Student: The target is 7,8-dihydroneopterin aldolase from Verrucomicrobiota: MFSRKNRTADLILVEELELRSRIGITEEERAEPQRLTVSLELEPARSLSGLGDDLAATVDYFRVCEAVKQLAAERPRSLLETLAEEIAQLILGKFAVCGVTVEVRKYILPDTRWVAVRLRRPE

The starting binder is a nanobody, numbered sequentially along its chain: QVQLQESGGGLVQAGGSLRLSCAASGSNFRIKETGWYRQAPGKQRELLASIFINGFTLYADSVKDRFTISRDNAKNTVYLQINSLKPEDTAVYYCNSHIMDSGGYVSEYWGQGTQVTVSS

Co-folded model of the target and the binder:
């Protein structure tokens, strides 16, 4: 038995974390970082009850946010889908998270407030 | 309880290649992610590549065209193939894994490092 599953619908939420990322299909769009936001729903691998006010017992959302900002900034990408997938895999791989929903929003199009990719992992 | 052991470093001429290995040993653990890092004298340790339990990989831009991370599932061993080596690749190379224990805690483990020296 390698882990205890979270038996409640407990979530840790990150709402509209600001990202700067070189992203888009054309080289011109990727030339400069653009503003994105990401929202996360983190399913902790451990129950949120009985933490004893101990950071080590929970998911450190500050470290999650810093890791995601670094990932988004460090290289260019063509697709929002690619960035969203990488964010999900990074979170699942490096934190005590058993499920994650990732929504990345892009604000560049003039006739809509934003476009987004939302995905959940594992599927 | 879990130990990581690097191997495969050494002295190599510029333009050459090496394959580094990171073998995990121990019991009752589940590796979630393994990354390769390097640190040159006077520099900060930098992440080069990561591989996740499902096979997904990430690379630093500085090395993505020359380095390849891979895994042998049966041996709990992760490899870093380093090609077209340059003197500036000279560093100690470390592996690092995020590992889940039976209680659901995720901890970070480091190997002791393996030296790579690239001569002109």
């Amino acid at each position: 038995m390698f882990s205890r599953k979270n038996r409640t619908a407990d979530l840790i939420l990150v709402e509209e974390l600001e990202l700067r990322s070189r992203i888009g299909i054309t080289e011109e769009e990727r030339a400069e970082p653009q503003r994105l936001t990401v929202s996360l729903e983190l399913e902790p691998a451990r129950s949120l009850s009985g933490l004893g006010d101990d950071l080590a017992a929970t998911v450190d959302y500050f470290r999650v946010c810093e890791a995601v900002k670094q990932l988004a900034a460090e290289r260019p990408r063509s697709l929002l889908e690619t960035l969203a997938e990488e964010i999900a895999q990074l979170i699942l791989g490096k934190f005590a998270v058993c499920g994650v929903t990732v929504e990345v929003r892009k604000y560049i199009l003039p006739d809509t407030r934003w476009v987004a990719v939302r995905l959940r992992r594992p599927e | 309880q879990v130990q990581l052991q690097e191997s495969g470093g050494g002295l190599v001429q510029a333009g050459g290649s090496l394959r580094l290995s990171c073998a995990a040993s121990g019991s009752n653990f589940r590796i979630k992610e393994t990354g390769w890092y390097r640190q040159a004298p006077g520099k900060q340790r930098e992440l080069l590549a990561s591989i996740f339990i499902n096979g997904f990989t990430l690379y630093a831009d500085s090395v993505k065209d020359r380095f390849t991370i891979s895994r042998d599932n049966a041996k709990n061993t992760v490899y870093l193939q380093i090609n077209s080596l340059k003197p500036e690749d000279t560093a100690v190379y470390y592996c690092n894994s995020h590992i889940m224990d039976s209680g659901g805690y995720v901890s970070e483990y480091w190997g002791q490092g393996t030296q790579v020296t690239v001569s002109s």

Tutor: All structures and effects here are computed predictions for the binding interface, not measurements.

Student: The first mutant pairs F56N with G104S. The binder's F56, in CDR2, rests on target E85, E86 and Q89, while its G104, in CDR3, grazes target A45, R46 and A96. Is the pair positive, negative or null for affinity?

Tutor: Strongly negative, most likely. No reliable binding pose emerges. Losing a broad ring against the target's helix may be costly, but the two swaps can't be separated.

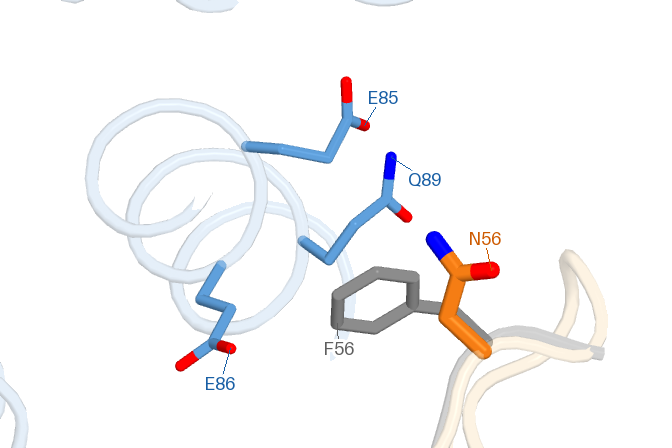
F56N laid onto the earlier pose near target E85, E86 and Q89, with the old side chain gray, the new one orange and target residues blue. Throughout, dashed lines are the polar contacts of just the one model drawn; only those that persist from model to model count as bonds in the text.

Student: Next are L58T and G104A. The binder's L58, in CDR2, leans on target E86, and G104 has only those faint contacts. Does this mutant hold on more tightly?

Tutor: Seemingly not; its predicted grip loosens greatly, and it can't be placed with confidence. Threonine offers less greasy surface than leucine, and alanine restricts a backbone that glycine leaves flexible. Either could matter.

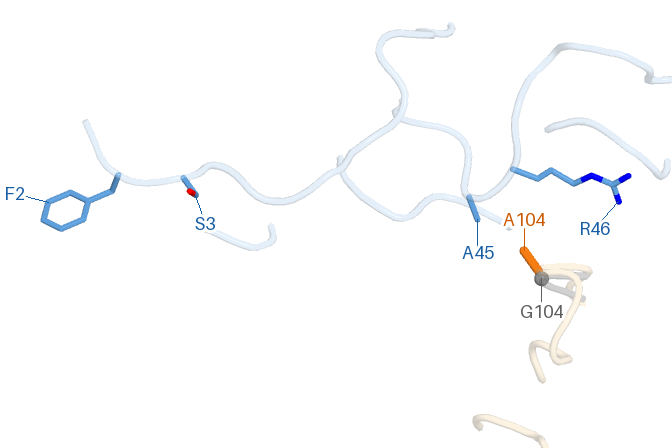
G104A near target F2, S3, A45 and R46.

Student: Would you expect F56L alone, replacing the ring that lies on target E85, E86 and Q89, to destabilise the complex?

Tutor: Yes, it is likely destabilised severely, with no dependable pose. Leucine is hydrophobic too, so greasiness seems insufficient. The flat shape of the ring probably matters.

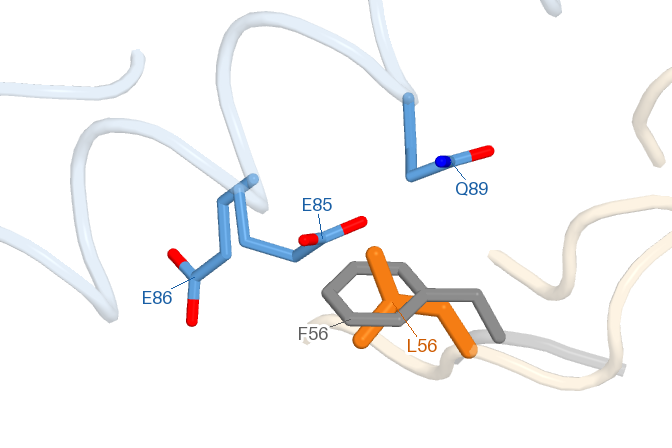
F56L beside target E85, E86 and Q89.

Student: Take F29M with L58F. The binder's F29, in CDR1, has no lasting target contact, and L58 touches target E86. Is this predicted to improve on the parent sequence?

Tutor: No, it's a step backward. F58 still meets E86, and M29 makes no stable contact. The extra bulk at 58 finds no new partner, but the contacts don't explain the decline.

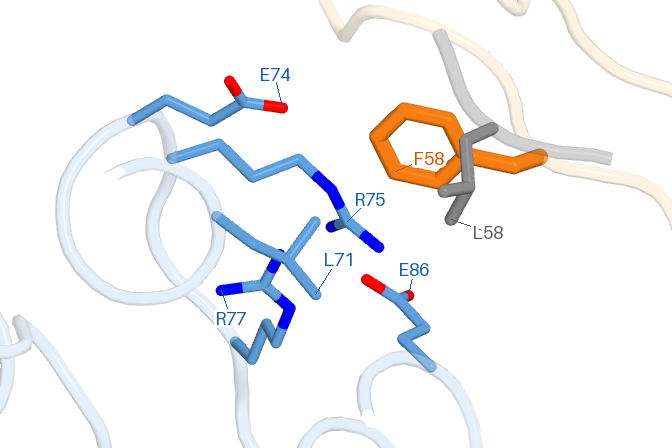
L58F among target L71, E74, R75, R77 and E86.

Student: The binder's K32, in CDR1, hydrogen-bonds to the backbone of target L92 and sits against G93. How would K32R fare?

Tutor: Likely on par with the parent sequence. Arginine keeps both contacts. Either long, positively charged side chain can apparently reach the backbone and donate a hydrogen bond.

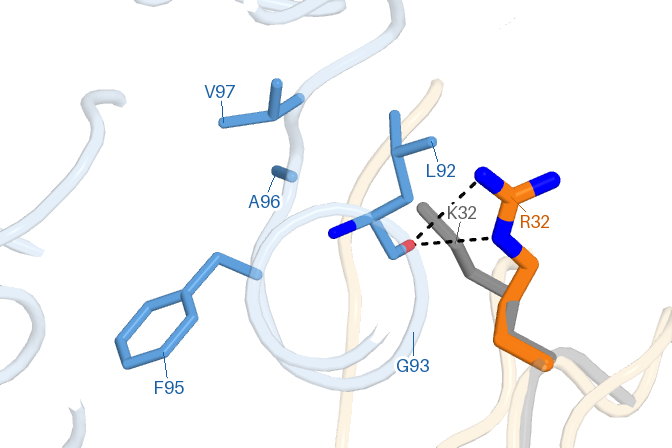
K32R near target L92, G93, F95, A96 and V97.

Student: Rate E33S with G104L for affinity. The binder's E33, in CDR1, lies against target G93 and K94, and G104 brushes A45, R46 and A96.

Tutor: Positive, most likely, and both swaps enter the parent sequence. S33 stays against G93 and gains a hydrogen bond to its backbone, while L104 settles onto A45 and R46. A short hydroxyl side chain may suit the close approach to glycine, and leucine may fill unused space. Neither can be credited alone.

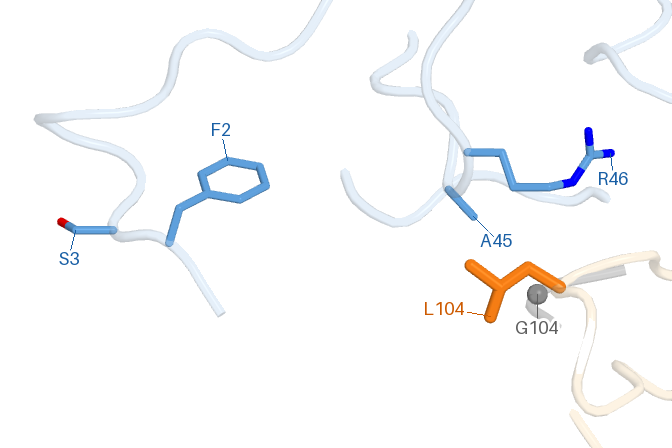
G104L near target F2, S3, A45 and R46.

Student: Now M100E and G103Q, both in CDR3. M100 skims target A45 and A96, and the backbone of G103 hydrogen-bonds to target R46. Does this mutant grip more tightly?

Tutor: Seemingly yes, by prediction, so both are carried forward. Q103 keeps the backbone bond, and E100 has no persistent contact. These contacts leave the gain unexplained.

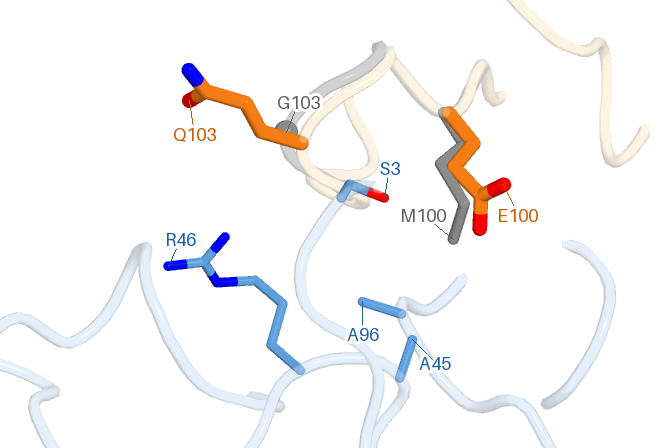
G103Q and M100E near target S3, A45, R46 and A96.

Student: The binder's S33 now touches target G93 and bonds to its backbone. Would S33H destabilise the complex?

Tutor: Yes, it is likely destabilised. Histidine contacts G93 and K94 but loses the hydrogen bond. The binder's K32 gains one to the backbone of target F95, apparently without compensating. The ring may be too bulky to bond where serine does.

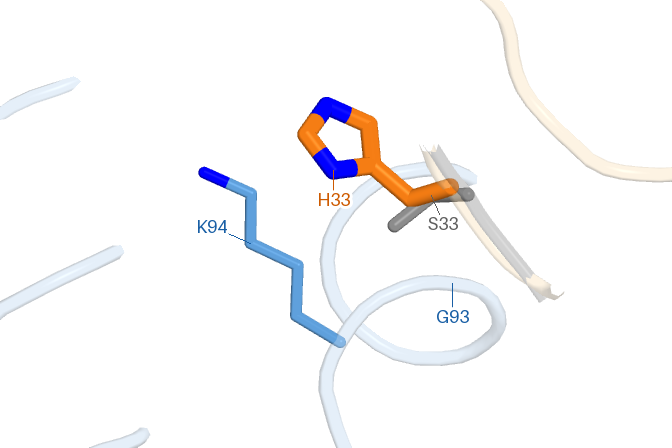
S33H beside target G93 and K94.

Student: The binder's S102, in CDR3, has no regular partner on the target. Is S102E predicted to be an improvement?

Tutor: No, roughly equal, so the parent sequence stands. Both E102 and the binder's R30 now touch target F2. That residue sits at the chain's tip, which may be too mobile to give much purchase.

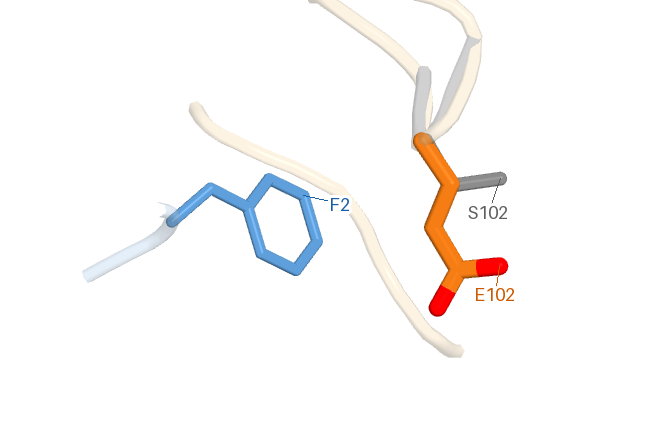
S102E beside target F2.

Student: How would the binder fare with K32I and L104D? K32 bonds to the target's L92 backbone and touches G93, while L104 rests on A45 and R46.

Tutor: Likely far worse than the parent sequence, with no trustworthy pose. Isoleucine's side chain cannot donate a hydrogen bond, and aspartate puts a charge where leucine was packing. Both are plausible costs, despite the nearby positive R46.

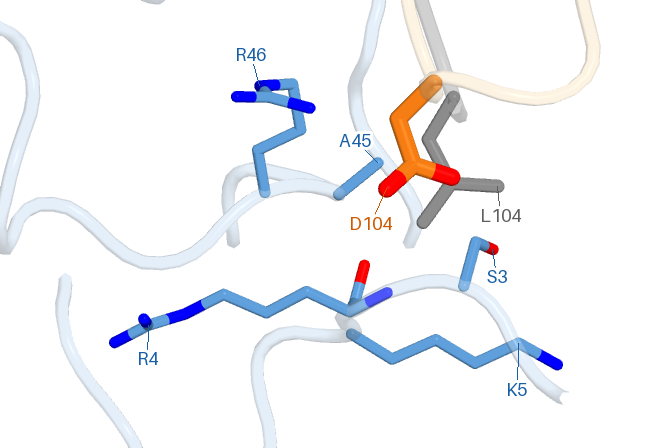
L104D laid onto the earlier pose near target S3, R4, K5, A45 and R46.

Student: In CDR3, H98 lies against target K94, and V106 against F95 and A96. How do H98E and V106M together rate for affinity?

Tutor: Strongly negative, most likely. Yet E98 forms a salt bridge with K94, M106 touches K94, F95 and A96, and the binder's framework D61 meets target R75. The contacts don't account for the loss. In general, exposed salt bridges can repay little of the cost of shedding water.

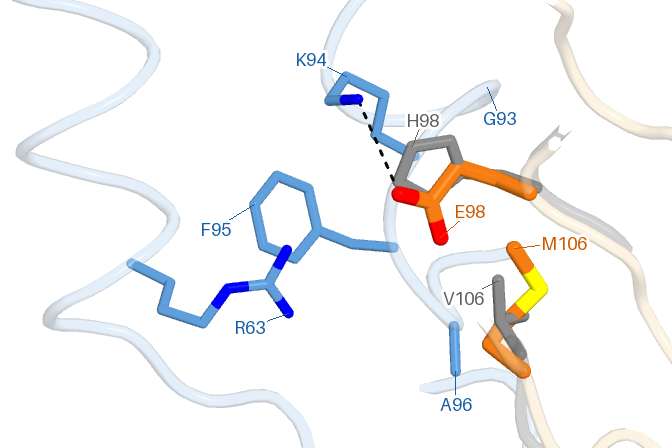
V106M and H98E near target R63, G93, K94, F95 and A96.

Student: Consider S33D with L104Y. S33 bonds to the target's G93 backbone, and L104 covers A45 and R46. Does this mutant hold on more tightly?

Tutor: Seemingly not; the modelled grip is much looser. D33 touches G93 without the bond, and Y104 keeps only A45. Charged aspartate cannot donate to a backbone carbonyl, and tyrosine may be too large to nestle against R46.

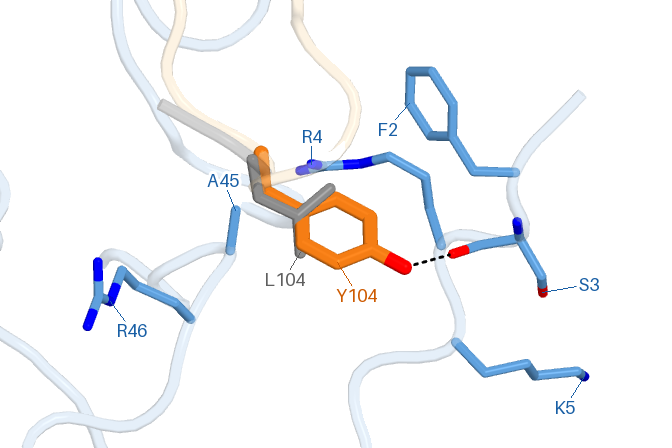
L104Y near target F2, S3, R4, K5, A45 and R46.

Student: The binder's N54, in CDR2, hydrogen-bonds to target Q89. Would you expect N54Q to destabilise the complex?

Tutor: No, it is likely stabilised, and Q54 joins the parent sequence. It keeps the Q89 bond and reaches target L92 and P122. The binder's I53 also meets L92, and K32 adds bonds to the backbone of target F95 and V97. One extra methylene seems to let the amide keep its partner while the neighbouring residues settle closer.

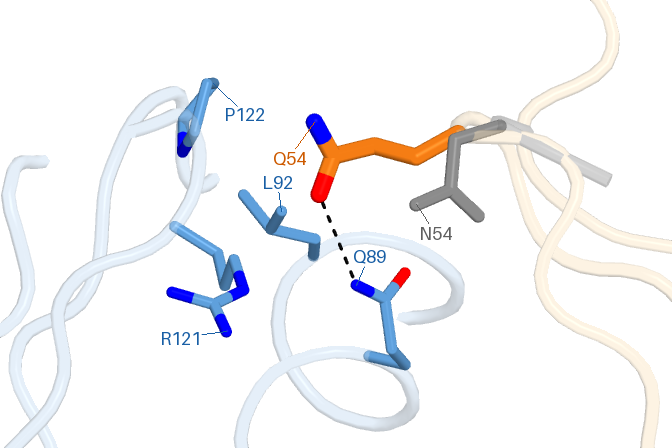
N54Q among target Q89, L92, R121 and P122.

Student: In this parent sequence, L104 contacts target K5, A45 and R46. Is L104N predicted to improve on it?

Tutor: No, roughly equal, so leucine stays. N104 keeps A45 and R46 and bonds to the target's S3 backbone, while the binder's R30 and E100 touch target F2. However, K32 loses its bonds to F95 and V97. Gains and losses may cancel, and position 104 apparently needn't be hydrophobic.

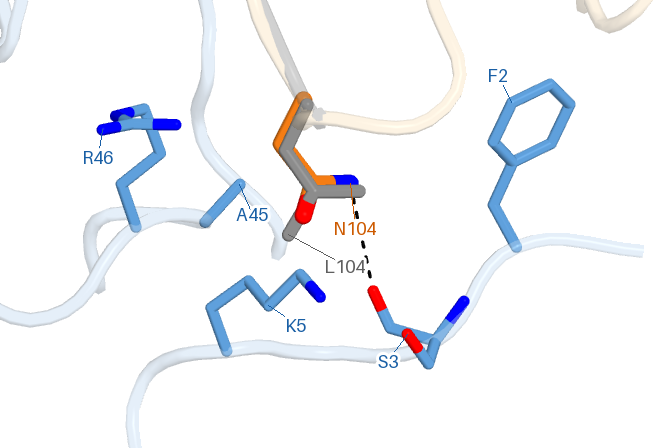
L104N near target F2, S3, K5, A45 and R46.

Student: What if the binder carries S33N and L58T? S33 has its bond to target G93, and L58 rests on E86.

Tutor: It likely fares worse than the parent sequence. N33 preserves the bond and the packing, but T58 hardly reaches E86, and the binder's I53 loses target L92. Thinner packing by CDR2 is a plausible cause, though neither swap is isolated.

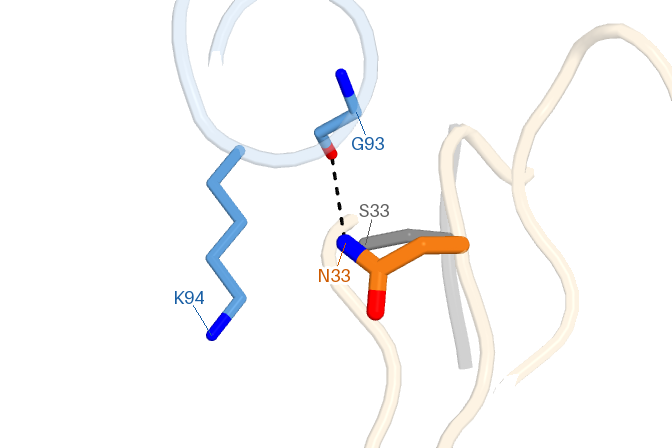
S33N beside target G93 and K94.

Student: Back at F56, which lies across target E85, E86 and Q89, rate F56H for affinity.

Tutor: Null, most likely, and the parent sequence is unchanged. Histidine holds E85 and Q89 but not E86. Since it is tolerated and leucine isn't, a flat aromatic ring seems more important here than hydrophobicity.

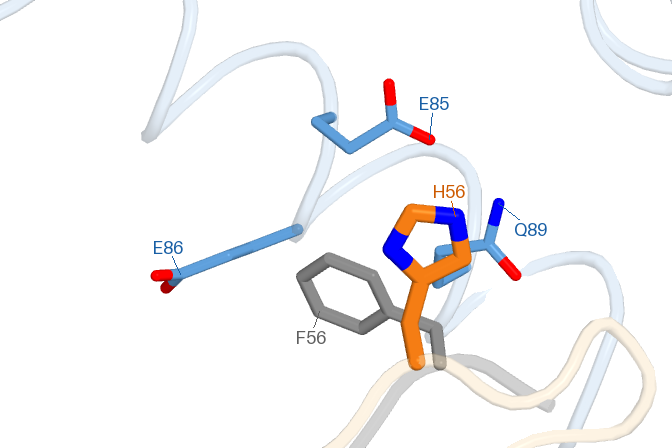
F56H beside target E85, E86 and Q89.

Student: Then F56G with Y105G. F56 covers that same patch, and Y105, in CDR3, lies on target R46 and A56. Is the hold any tighter?

Tutor: Seemingly not; it is predicted to loosen sharply. G56 only grazes Q89, G105 only grazes R46, and the binder's Q54 loses its bond to Q89. Removing both rings probably strips away packing and leaves the loops floppier.

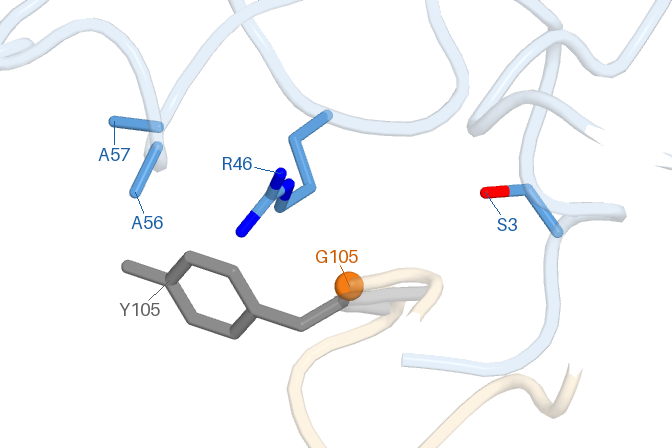
Y105G near target S3, R46, A56 and A57.

Student: Would S33D with L58I destabilise the complex? The residues replaced bond to the target's G93 backbone and touch E86, respectively.

Tutor: Yes, it is likely destabilised. I58 still meets E86, and D33 touches G93 and forms a salt bridge with K94, but its backbone bond is gone. The binder's K32 also loses its bond to target V97, and L104 loses K5. The charge pair seems a poor trade, though isoleucine may contribute to the decline.

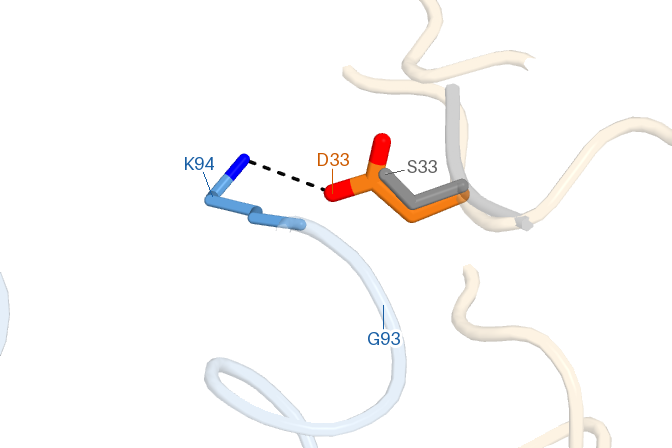
S33D beside target G93 and K94.

Student: Which design comes out best overall?

Tutor: The one carrying E33S, N54Q, M100E, G103Q and G104L. It has a confidently modelled interface and is predicted to bind far better than the start: QVQLQESGGGLVQAGGSLRLSCAASGSNFRIKSTGWYRQAPGKQRELLASIFIQGFTLYADSVKDRFTISRDNAKNTVYLQINSLKPEDTAVYYCNSHIEDSQLYVSEYWGQGTQVTVSS

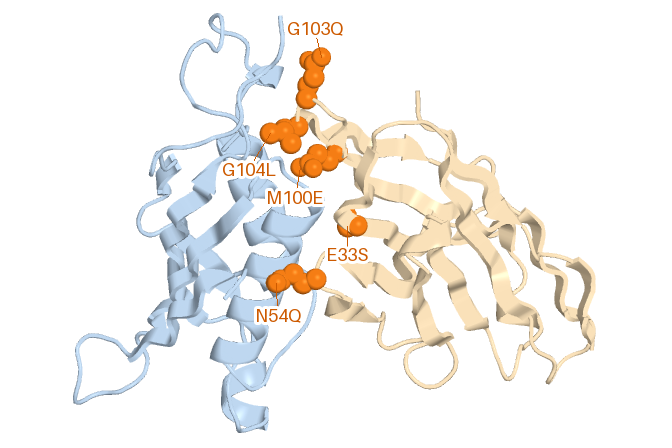
The final complex, with the target pale blue, the binder pale orange and side chains that differ from the start as orange spheres.

Student: So what does this target want from a binder?

Tutor: The predictions favor hydrogen bonds to the target's backbone around L92 to V97. In CDR1, that means a long, positive donor at 32, lysine or arginine, and a small donor such as serine at 33, next to target G93.

Against the helical stretch from E85 to L92, they favor a flat ring at binder position 56, phenylalanine or histidine, and glutamine at 54, bonding to Q89 while reaching L92 and P122. The binder's F52 and I53 add packing. Leucine is the safest choice at 58, although its replacements all come paired with other swaps.

In CDR3, they favor a medium-sized, uncharged residue at 104, leucine or asparagine, against target A45 and R46. Keep Y105 on R46 and A56, H98 on K94, and V106 on F95 and A96, though none is varied alone. E100 and Q103 help as a pair, for no clear reason.

The predictions argue against losing the ring at 56 or placing histidine at 33. Less certainly, they disfavor aspartate at 33, isoleucine at 32, and aspartate or tyrosine at 104. Don't count on salt bridges to K94 or extra contact with F2, since no mutant that gains either improves on its parent sequence.